A surface of short helices and loops, rich in glycine and alanine, poses an awkward chemical problem: a binder has to accommodate exposed polar backbone right beside patches of hydrocarbon. The target here, a DUF1330 domain-containing protein from an unclassified Synechococcus, presented such a surface to a nanobody.

Target sequence: MAKGYWNVAGSITNPEGMGAYLTAAQPYLAKCGARFLCRDLQTDVREGTAGHLTVIIEFESLAAAQAAYEAPEYQEMLKLRQPHSDVSLSIIEEGDHAGH

Starting nanobody: QVQLVESGGGLVQAGGSLRLSCAASGFTTNTLSMGWYRQAPGKQRELVAAISSNGGTFYADFVKGRFTISRGNAKNTVYLQMNSLSVEDTAVYYCATLVLLGRMLYAKEYWGQGTQVTVSS

Computed backbone of the complex, before any changes:
Amino acid sequence: MAKGYWNVAGSITNPEGMGAYLTAAQPYLAKCGARFLCRDLQTDVREGTAGHLTVIIEFESLAAAQAAYEAPEYQEMLKLRQPHSDVSLSIIEEGDHAGH
Amino acid sequence: QVQLVESGGGLVQAGGSLRLSCAASGFTTNTLSMGWYRQAPGKQRELVAAISSNGGTFYADFVKGRFTISRGNAKNTVYLQMNSLSVEDTAVYYCATLVLLGRMLYAKEYWGQGTQVTVSS
């Protein structure tokens, strides 16, 4: 089955405010069947404005990745991190969807 | 050396209240959060509540407004006020802290020994 991913790039702008999110998110993601493929705190940015933090989280499917983000519990956690970070989070499916 | 000391556990009747306390020592001002977890027999450990160093709070869904996490005047002390307790709240409750190490968001969790909360009907 094709995996789903959260692809996160950005920066933590206020670490003091992130603690509750960081504490809550890891057991939540484990409950969702997710695992951290990559968690890079010193991203080697070669082009663009990706920031210092890159996180790639694998879910058992695209639907699972979407459900984990959309769940009310996670939407409450978002409120804890968004004022203290500048991140892009996108949800993608395993494989080459561009063709060839 | 980081040390966490819990207190306030015990036996209480259903509908009752308990206040748990946790004091952390042995580290700098680099604490990102403090929180409470619980583990009932035969179940996995689960987060109950967490509080950021700036005061932001998170509660697990099963709390349903019954518990309140707060910080004491000491920067490394956290409380859990537990109201309207039911037998399903019976568990060992653990204090935990997330501490920032180094120059990036390089963090480590530290755990207390746990305190037993038993709710009788």
């Amino acid at each position: 089955m094709a995996k789903g991913y959260w692809n996160v790039a950005g920066s933590i702008t206020n670490p003091e405010g992130m603690g509750a999110y960081l504490t809550a998110a890891q057991p939540y993601l484990a409950k969702c069947g997710a695992r951290f493929l990559c968690r890079d705190l010193q991203t080697d940015v070669r082009e663009g404005t990706a920031g210092h933090l890159t996180v790639i989280i694998e879910f058992e499917s695209l639907a699972a990745a979407q459900a984990a983000y959309e769940a009310p519990e996670y939407q409450e956690m978002l409120k804890l991190r968004q004022p203290h970070s500048d991140v892009s989070l996108s949800i993608i499916e395993e494989g080459d969807h561009a063709g060839h | 050396q980081v040390q966490l000391v819990e207190s306030g556990g015990g036996l209480v009747q259903a509908g009752g209240s308990l206040r748990l306390s946790c004091a952390a020592s042995g580290f700098t001002t680099n604490t990102l959060s403090m929180g409470w977890y619980r583990q009932a027999p035969g179940k996995q450990r689960e987060l109950v509540a967490a509080i950021s160093s700036n005061g932001g709070t998170f509660y697990a869904d099963f709390v349903k407004g019954r518990f309140t996490i707060s910080r004491g005047n000491a920067k490394n002390t956290v409380y859990l006020q537990m109201n309207s307790l039911s037998v399903e709240d019976t568990a060992v409750y653990y204090c935990a802290t997330l501490v920032l190490l180094g120059r990036m968001l390089y963090a480590k969790e530290y755990w207390g020994q746990g305190t037993q909360v038993t709710v009788s009907s």

Every structure described here, and every gain, loss or tie in binding, was a computational estimate rather than a measurement. Numbering runs sequentially along each chain and follows no antibody scheme.

In the starting model, the binder's CDR1, CDR2 and framework residue L47 lay along the target helix from P15 to A24, while CDR3 reached target I12, L22 and the loop around L41. Each mutant was made from, and compared with, the best design so far, called the reference.

With N54Q in place in CDR2, predicted binding was stronger than for the starting design. Asparagine had rested against target E16 and G17, and glutamine, one methylene longer, kept that packing while reaching target N14 with a hydrogen bond. This probably outweighed the loss of a hydrogen bond from binder S52 to the backbone of target A20. The mutant became the reference.

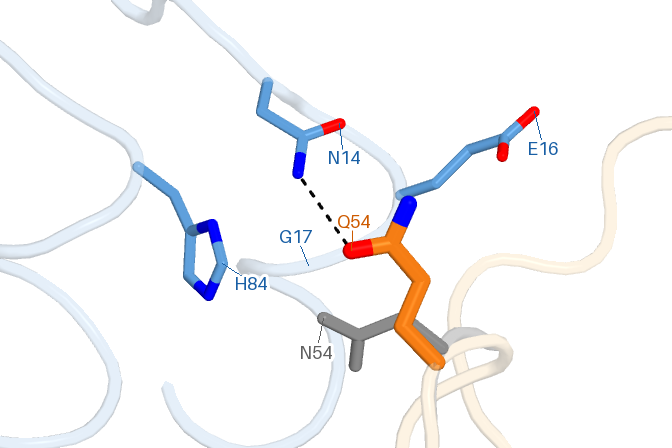
N54Q beside target N14, E16, G17 and H84, with the old side chain gray, the new one orange and target residues blue. Each close-up shows one of several predicted models, with close polar atoms joined by dashes; the text follows the consensus of the predictions, so the two can differ.

There was reason to expect that S33A, in CDR1, made binding weaker. The serine had hydrogen-bonded to target T23 and the backbone of G19. Alanine still touched G19 but had no hydroxyl to offer, and the missing bonds were the likely cost.

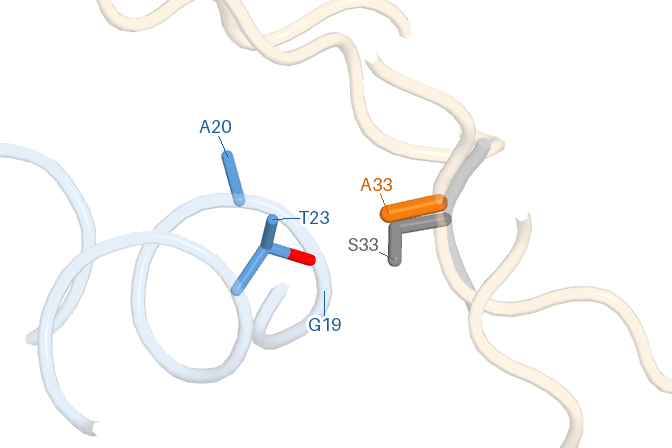
S33A with target G19, A20 and T23.

Set against the reference, the CDR3 mutant L98M was predicted to bind far more weakly. Leucine had packed against target L22, whereas with methionine the complex could not be modelled reliably. A compact, branched side chain may fit best here, though there were no new contacts to test that idea against.

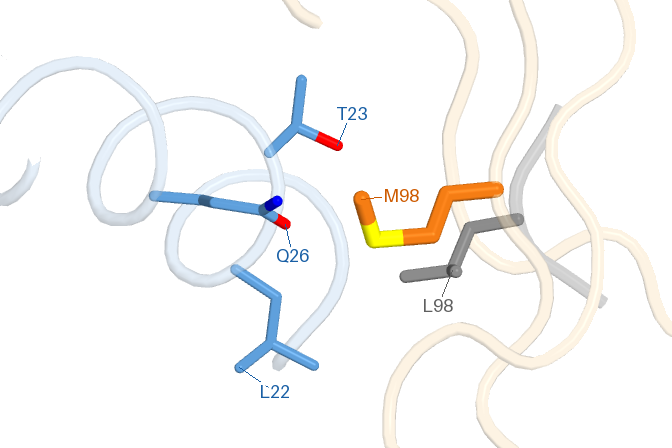
L98M near target L22, T23 and Q26.

Computationally, the binder carrying S53H in CDR2 bound less favorably than the reference. Serine's hydrogen bond to the backbone of target E16 gave way to simple packing, and contact with target A20 shifted from binder A50 to S52. The bulkier ring perhaps kept the loop from seating as well against the helix.

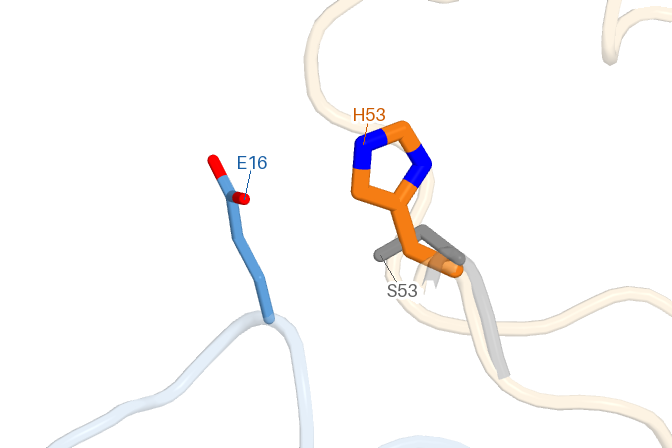
S53H beside target E16.

Predicted affinity fell sharply following S33T in CDR1. No dependable bound arrangement emerged, so the fate of the hydrogen bonds to target G19 and T23 was unknown. Threonine retains a hydroxyl, which suggested that its extra methyl group found no room so close to the helix.

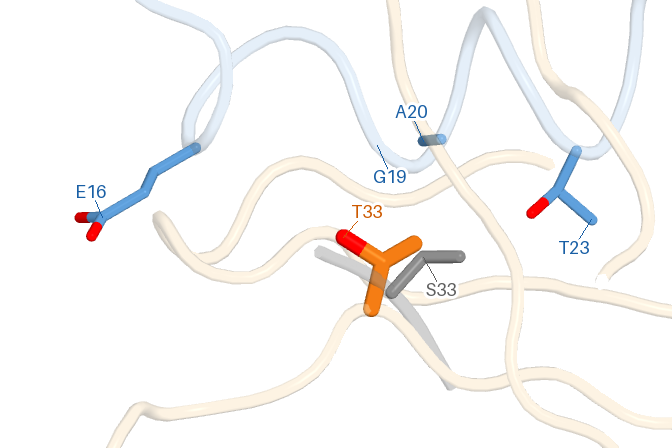
S33T laid onto the earlier design's pose, with target E16, G19, A20 and T23.

Under Q54T, modelled binding was worse. Threonine preserved the packing against target E16 and G17 but lost the hydrogen bond to N14. Polarity alone was apparently insufficient without glutamine's reach.

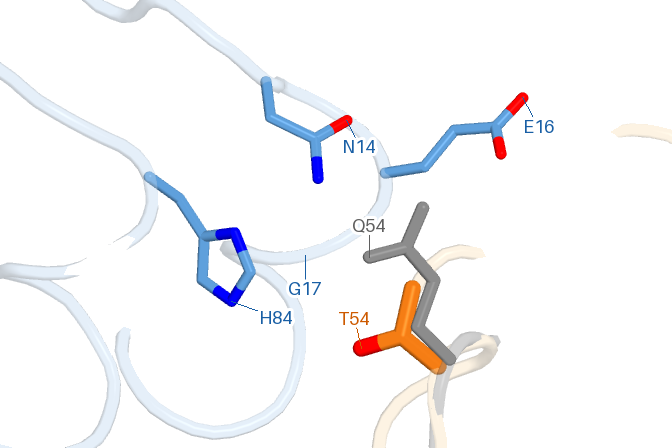
Q54T among target N14, E16, G17 and H84.

With A107F in CDR3, computed binding was much stronger than for the reference. Alanine had made no consistent contact, whereas the phenyl ring lay against target L22 and L41. Covering these leucines, one on the helix and one on a loop, plausibly buried hydrophobic surface that a methyl group could not reach. The replacement was carried forward alongside N54Q.

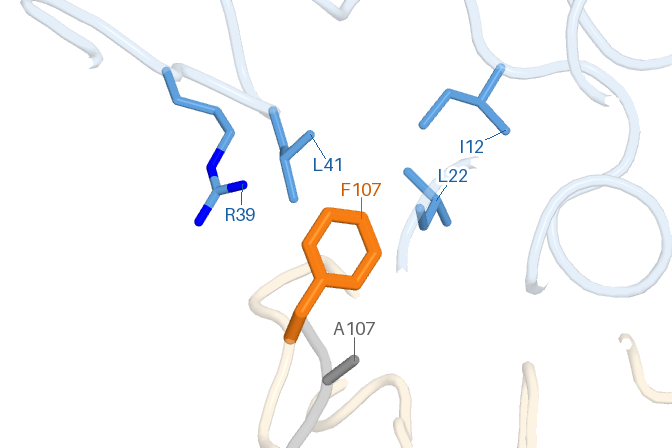
A107F with target I12, L22, R39 and L41.

The CDR3 replacement M104T was expected to weaken binding. Methionine had only grazed target L41, Q42 and H52, and threonine kept just a glancing contact with Q42. Such faint contacts explained little, although a beta-branched residue may have suited the loop's shape poorly.

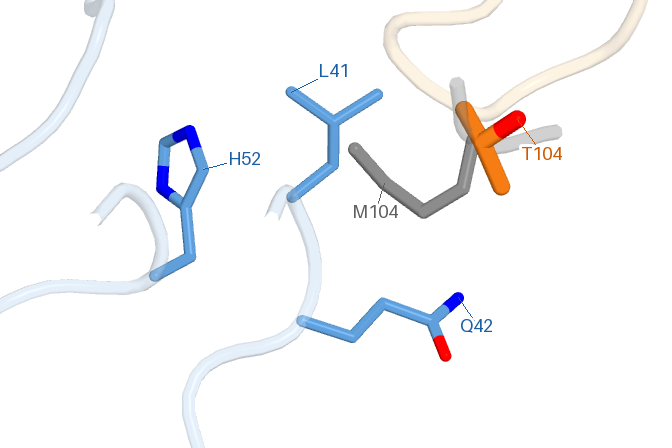
M104T near target L41, Q42 and H52.

Relative to the reference, the Q54H mutant bound far more weakly in the prediction. Histidine touched target G17 but gave up both the hydrogen bond to N14 and the packing against E16. An imidazole can form hydrogen bonds, but the rigid ring presumably could not put its nitrogens where the flexible amide had been.

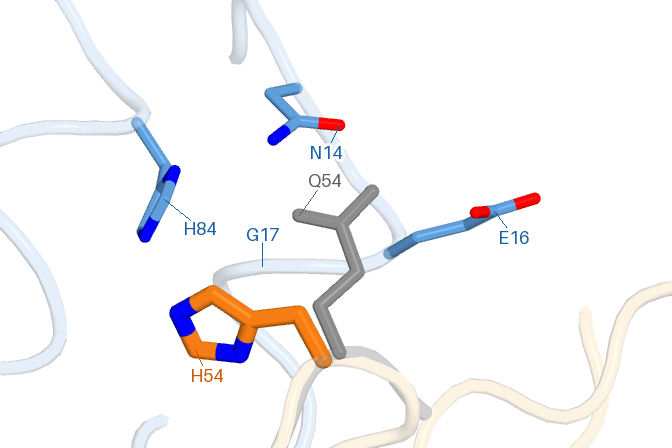
Q54H beside target N14, E16, G17 and H84.

In the calculations, the binder carrying Q54Y compared very unfavorably with the reference. Where glutamine had bonded to target N14 and lain against E16 and G17, tyrosine left the binder without a convincing placement. Together with the histidine result, this suggested that rings fitted badly at this end of the helix.

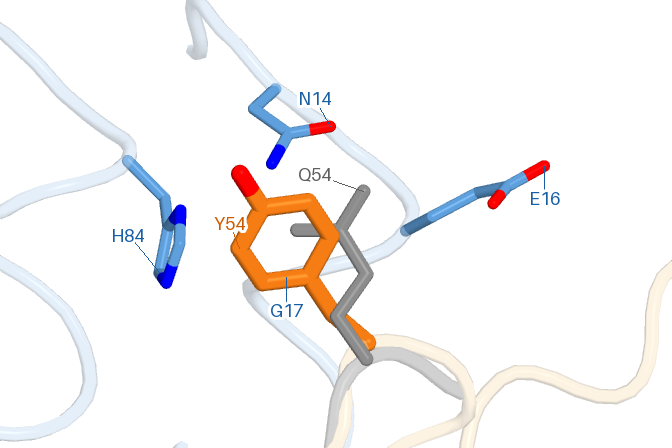
Q54Y with target N14, E16, G17 and H84.

Computed affinity decreased following Q54D. The residue still packed against target E16 and G17 and gained a main-chain hydrogen bond with E16, while binder S52 picked up bonds to the backbone of target G17 and G19. However, the link to target N14 disappeared, as did some neighboring packing. Those losses, perhaps with repulsion between aspartate and E16, seemed to outweigh the new bonds.

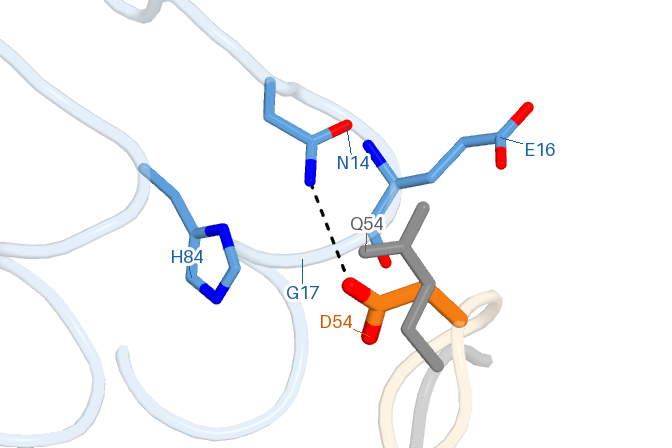
Q54D near target N14, E16, G17 and H84.

Under L32R in CDR1, predicted binding was much worse. Leucine had covered target P15 and E16, and the mutant yielded no trustworthy complex. Although arginine might look like a natural partner for E16, the position more likely depended on compact nonpolar contact with the proline.

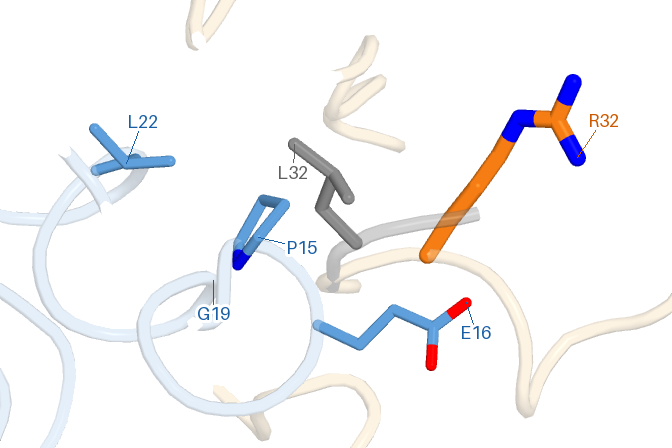
L32R laid onto the earlier design's pose, with target P15, E16, G19 and L22.

With M104G in place, modelled binding was stronger than for the reference. Methionine's marginal contacts dwindled to a light touch on target L41, and elsewhere binder L47 gained contact with target P27. Since threonine had hurt here, simple shortening was an unlikely explanation, and glycine's backbone freedom may instead have let CDR3 settle better. This mutant became the reference.

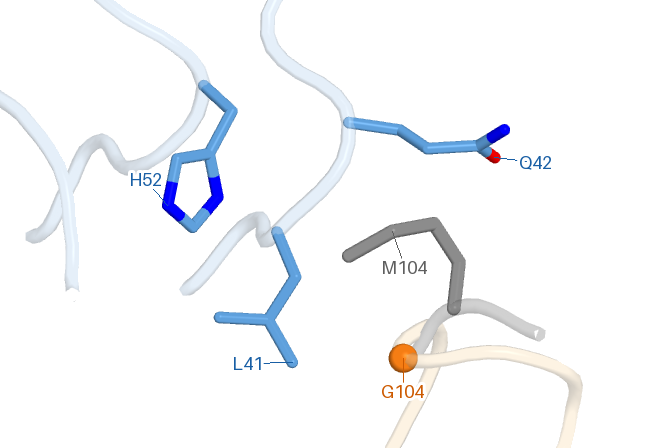
M104G beside target L41, Q42 and H52.

There was reason to expect much weaker binding from L98W. The binder could no longer be placed with any certainty, so nothing showed what replaced leucine's contact with target L22. The indole may have been too large, but the similar result with methionine pointed to shape as well as size.

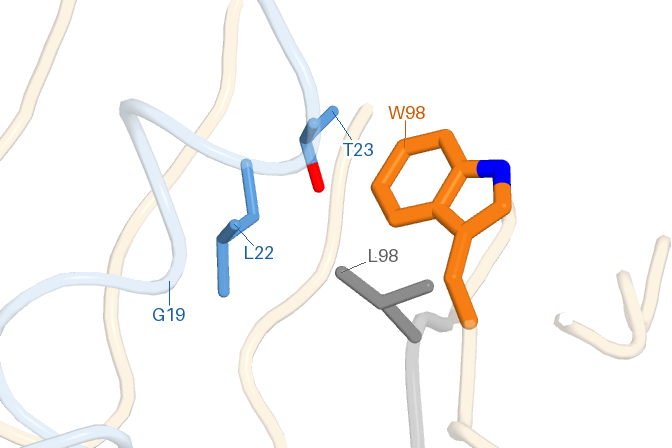
L98W with target G19, L22 and T23.

Against the reference, the F107Y mutant was predicted to bind far less tightly. Phenylalanine had by then been contacting target L22, R39 and L41, of which tyrosine kept only L22. Binder L32 also lost target P15 and E16, and binder L47 lost target P27. The added hydroxyl was probably hard to accommodate on this largely nonpolar patch and shifted the binder, a cost that a new hydrogen bond from binder S53 did not repay.

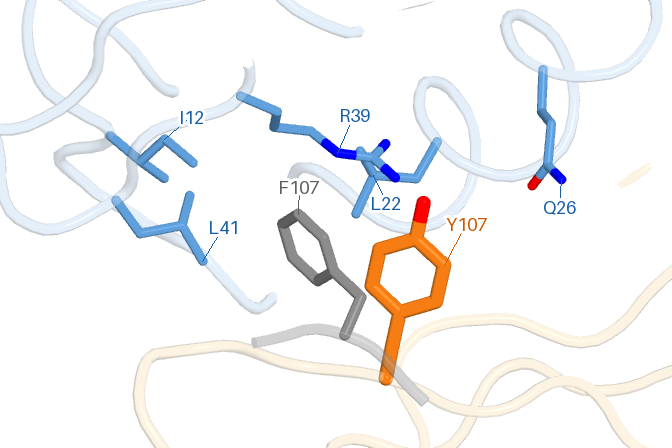
F107Y among target I12, L22, Q26, R39 and L41.

Computationally, the binder with L105F in CDR3 bound less well than the reference. Leucine had rested on target Q42, whereas phenylalanine reached I12, P15, L41 and H52. Meanwhile binder L100 lost its contact with target P15, and the hydrogen bonding between binder S53 and target E16 rearranged. The ring may have displaced useful interactions, but its broader contacts did not themselves explain the decline.

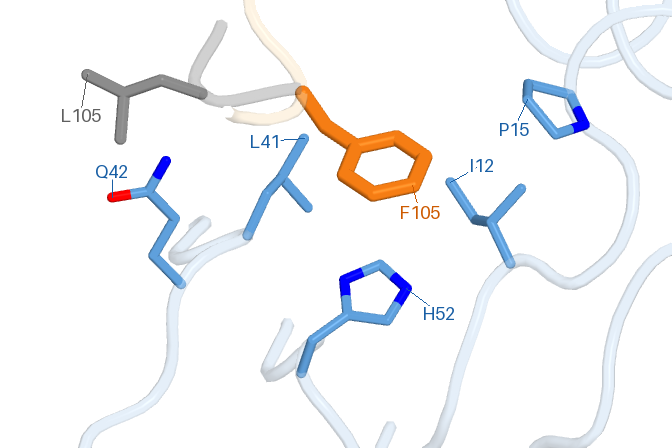
L105F with target I12, P15, L41, Q42 and H52.

Predicted affinity was roughly maintained following F58H in CDR2. Histidine kept the contacts with target A24 and M77 while losing those with E73 and L80, which suggested that a smaller ring could do the essential work. With no clear gain, the reference retained phenylalanine.

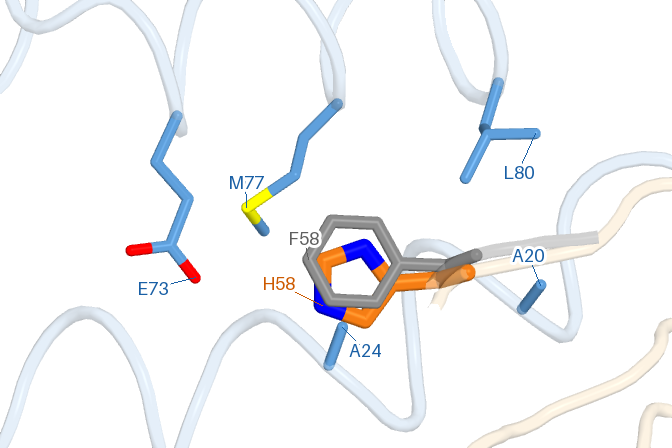
F58H near target A20, A24, E73, M77 and L80.

Under L32Y, computed binding was far worse. No credible bound model remained to compare with leucine's packing on target P15 and E16. As with arginine, a larger side chain with a polar tip seemed ill suited to this CDR1 position.

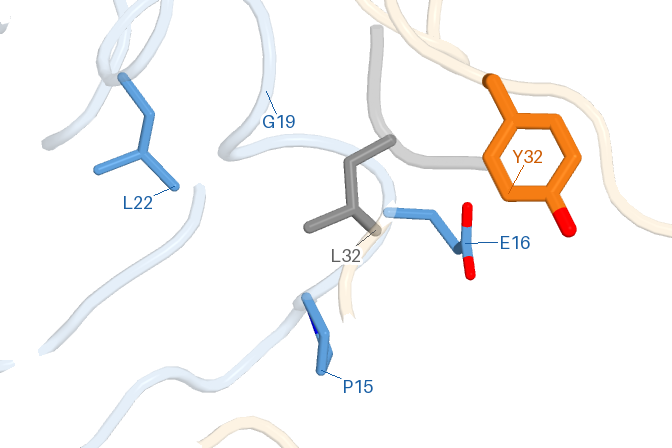
L32Y beside target P15, E16, G19 and L22.

The best design overall carried N54Q, M104G and A107F. Its interface was modelled with confidence, and it was predicted to bind far better than the start.

Final sequence: QVQLVESGGGLVQAGGSLRLSCAASGFTTNTLSMGWYRQAPGKQRELVAAISSQGGTFYADFVKGRFTISRGNAKNTVYLQMNSLSVEDTAVYYCATLVLLGRGLYFKEYWGQGTQVTVSS

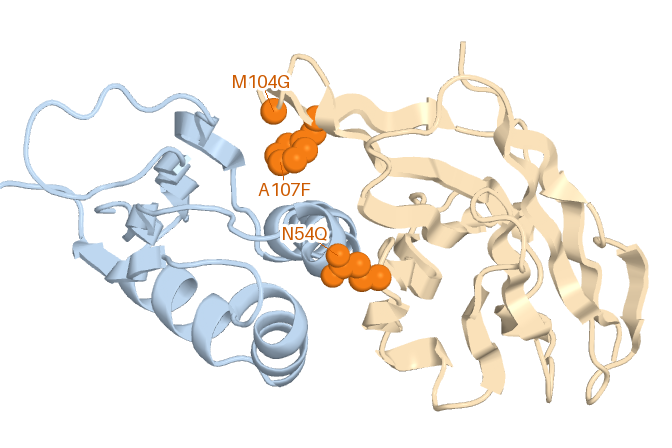
The whole final complex, with the target pale blue, the binder pale orange and the replacements N54Q, M104G and A107F as orange spheres.

Taken together, the predictions favored a binder that met the target helix with well-placed polar groups. That meant serine at binder position 33 for target G19 and T23, serine at 53 beside the backbone of target E16, and glutamine at 54, long enough to reach target N14. Around these they favored closely fitted hydrophobic side chains: leucine at 32 on target P15, leucine at 98 on target L22 and, for the largest gain, phenylalanine at 107 across target L22 and L41. Glycine was preferred at binder position 104 and leucine at 105, while 58 accepted either phenylalanine or histidine.

The models argued against extra bulk close to the helix, shorter or ring-bearing residues at 54, exchanging the leucines at 32 and 98, and adding a hydroxyl to the ring at 107. On this target, a side chain that touched more residues was not necessarily predicted to bind better, and fit appeared to matter more than size.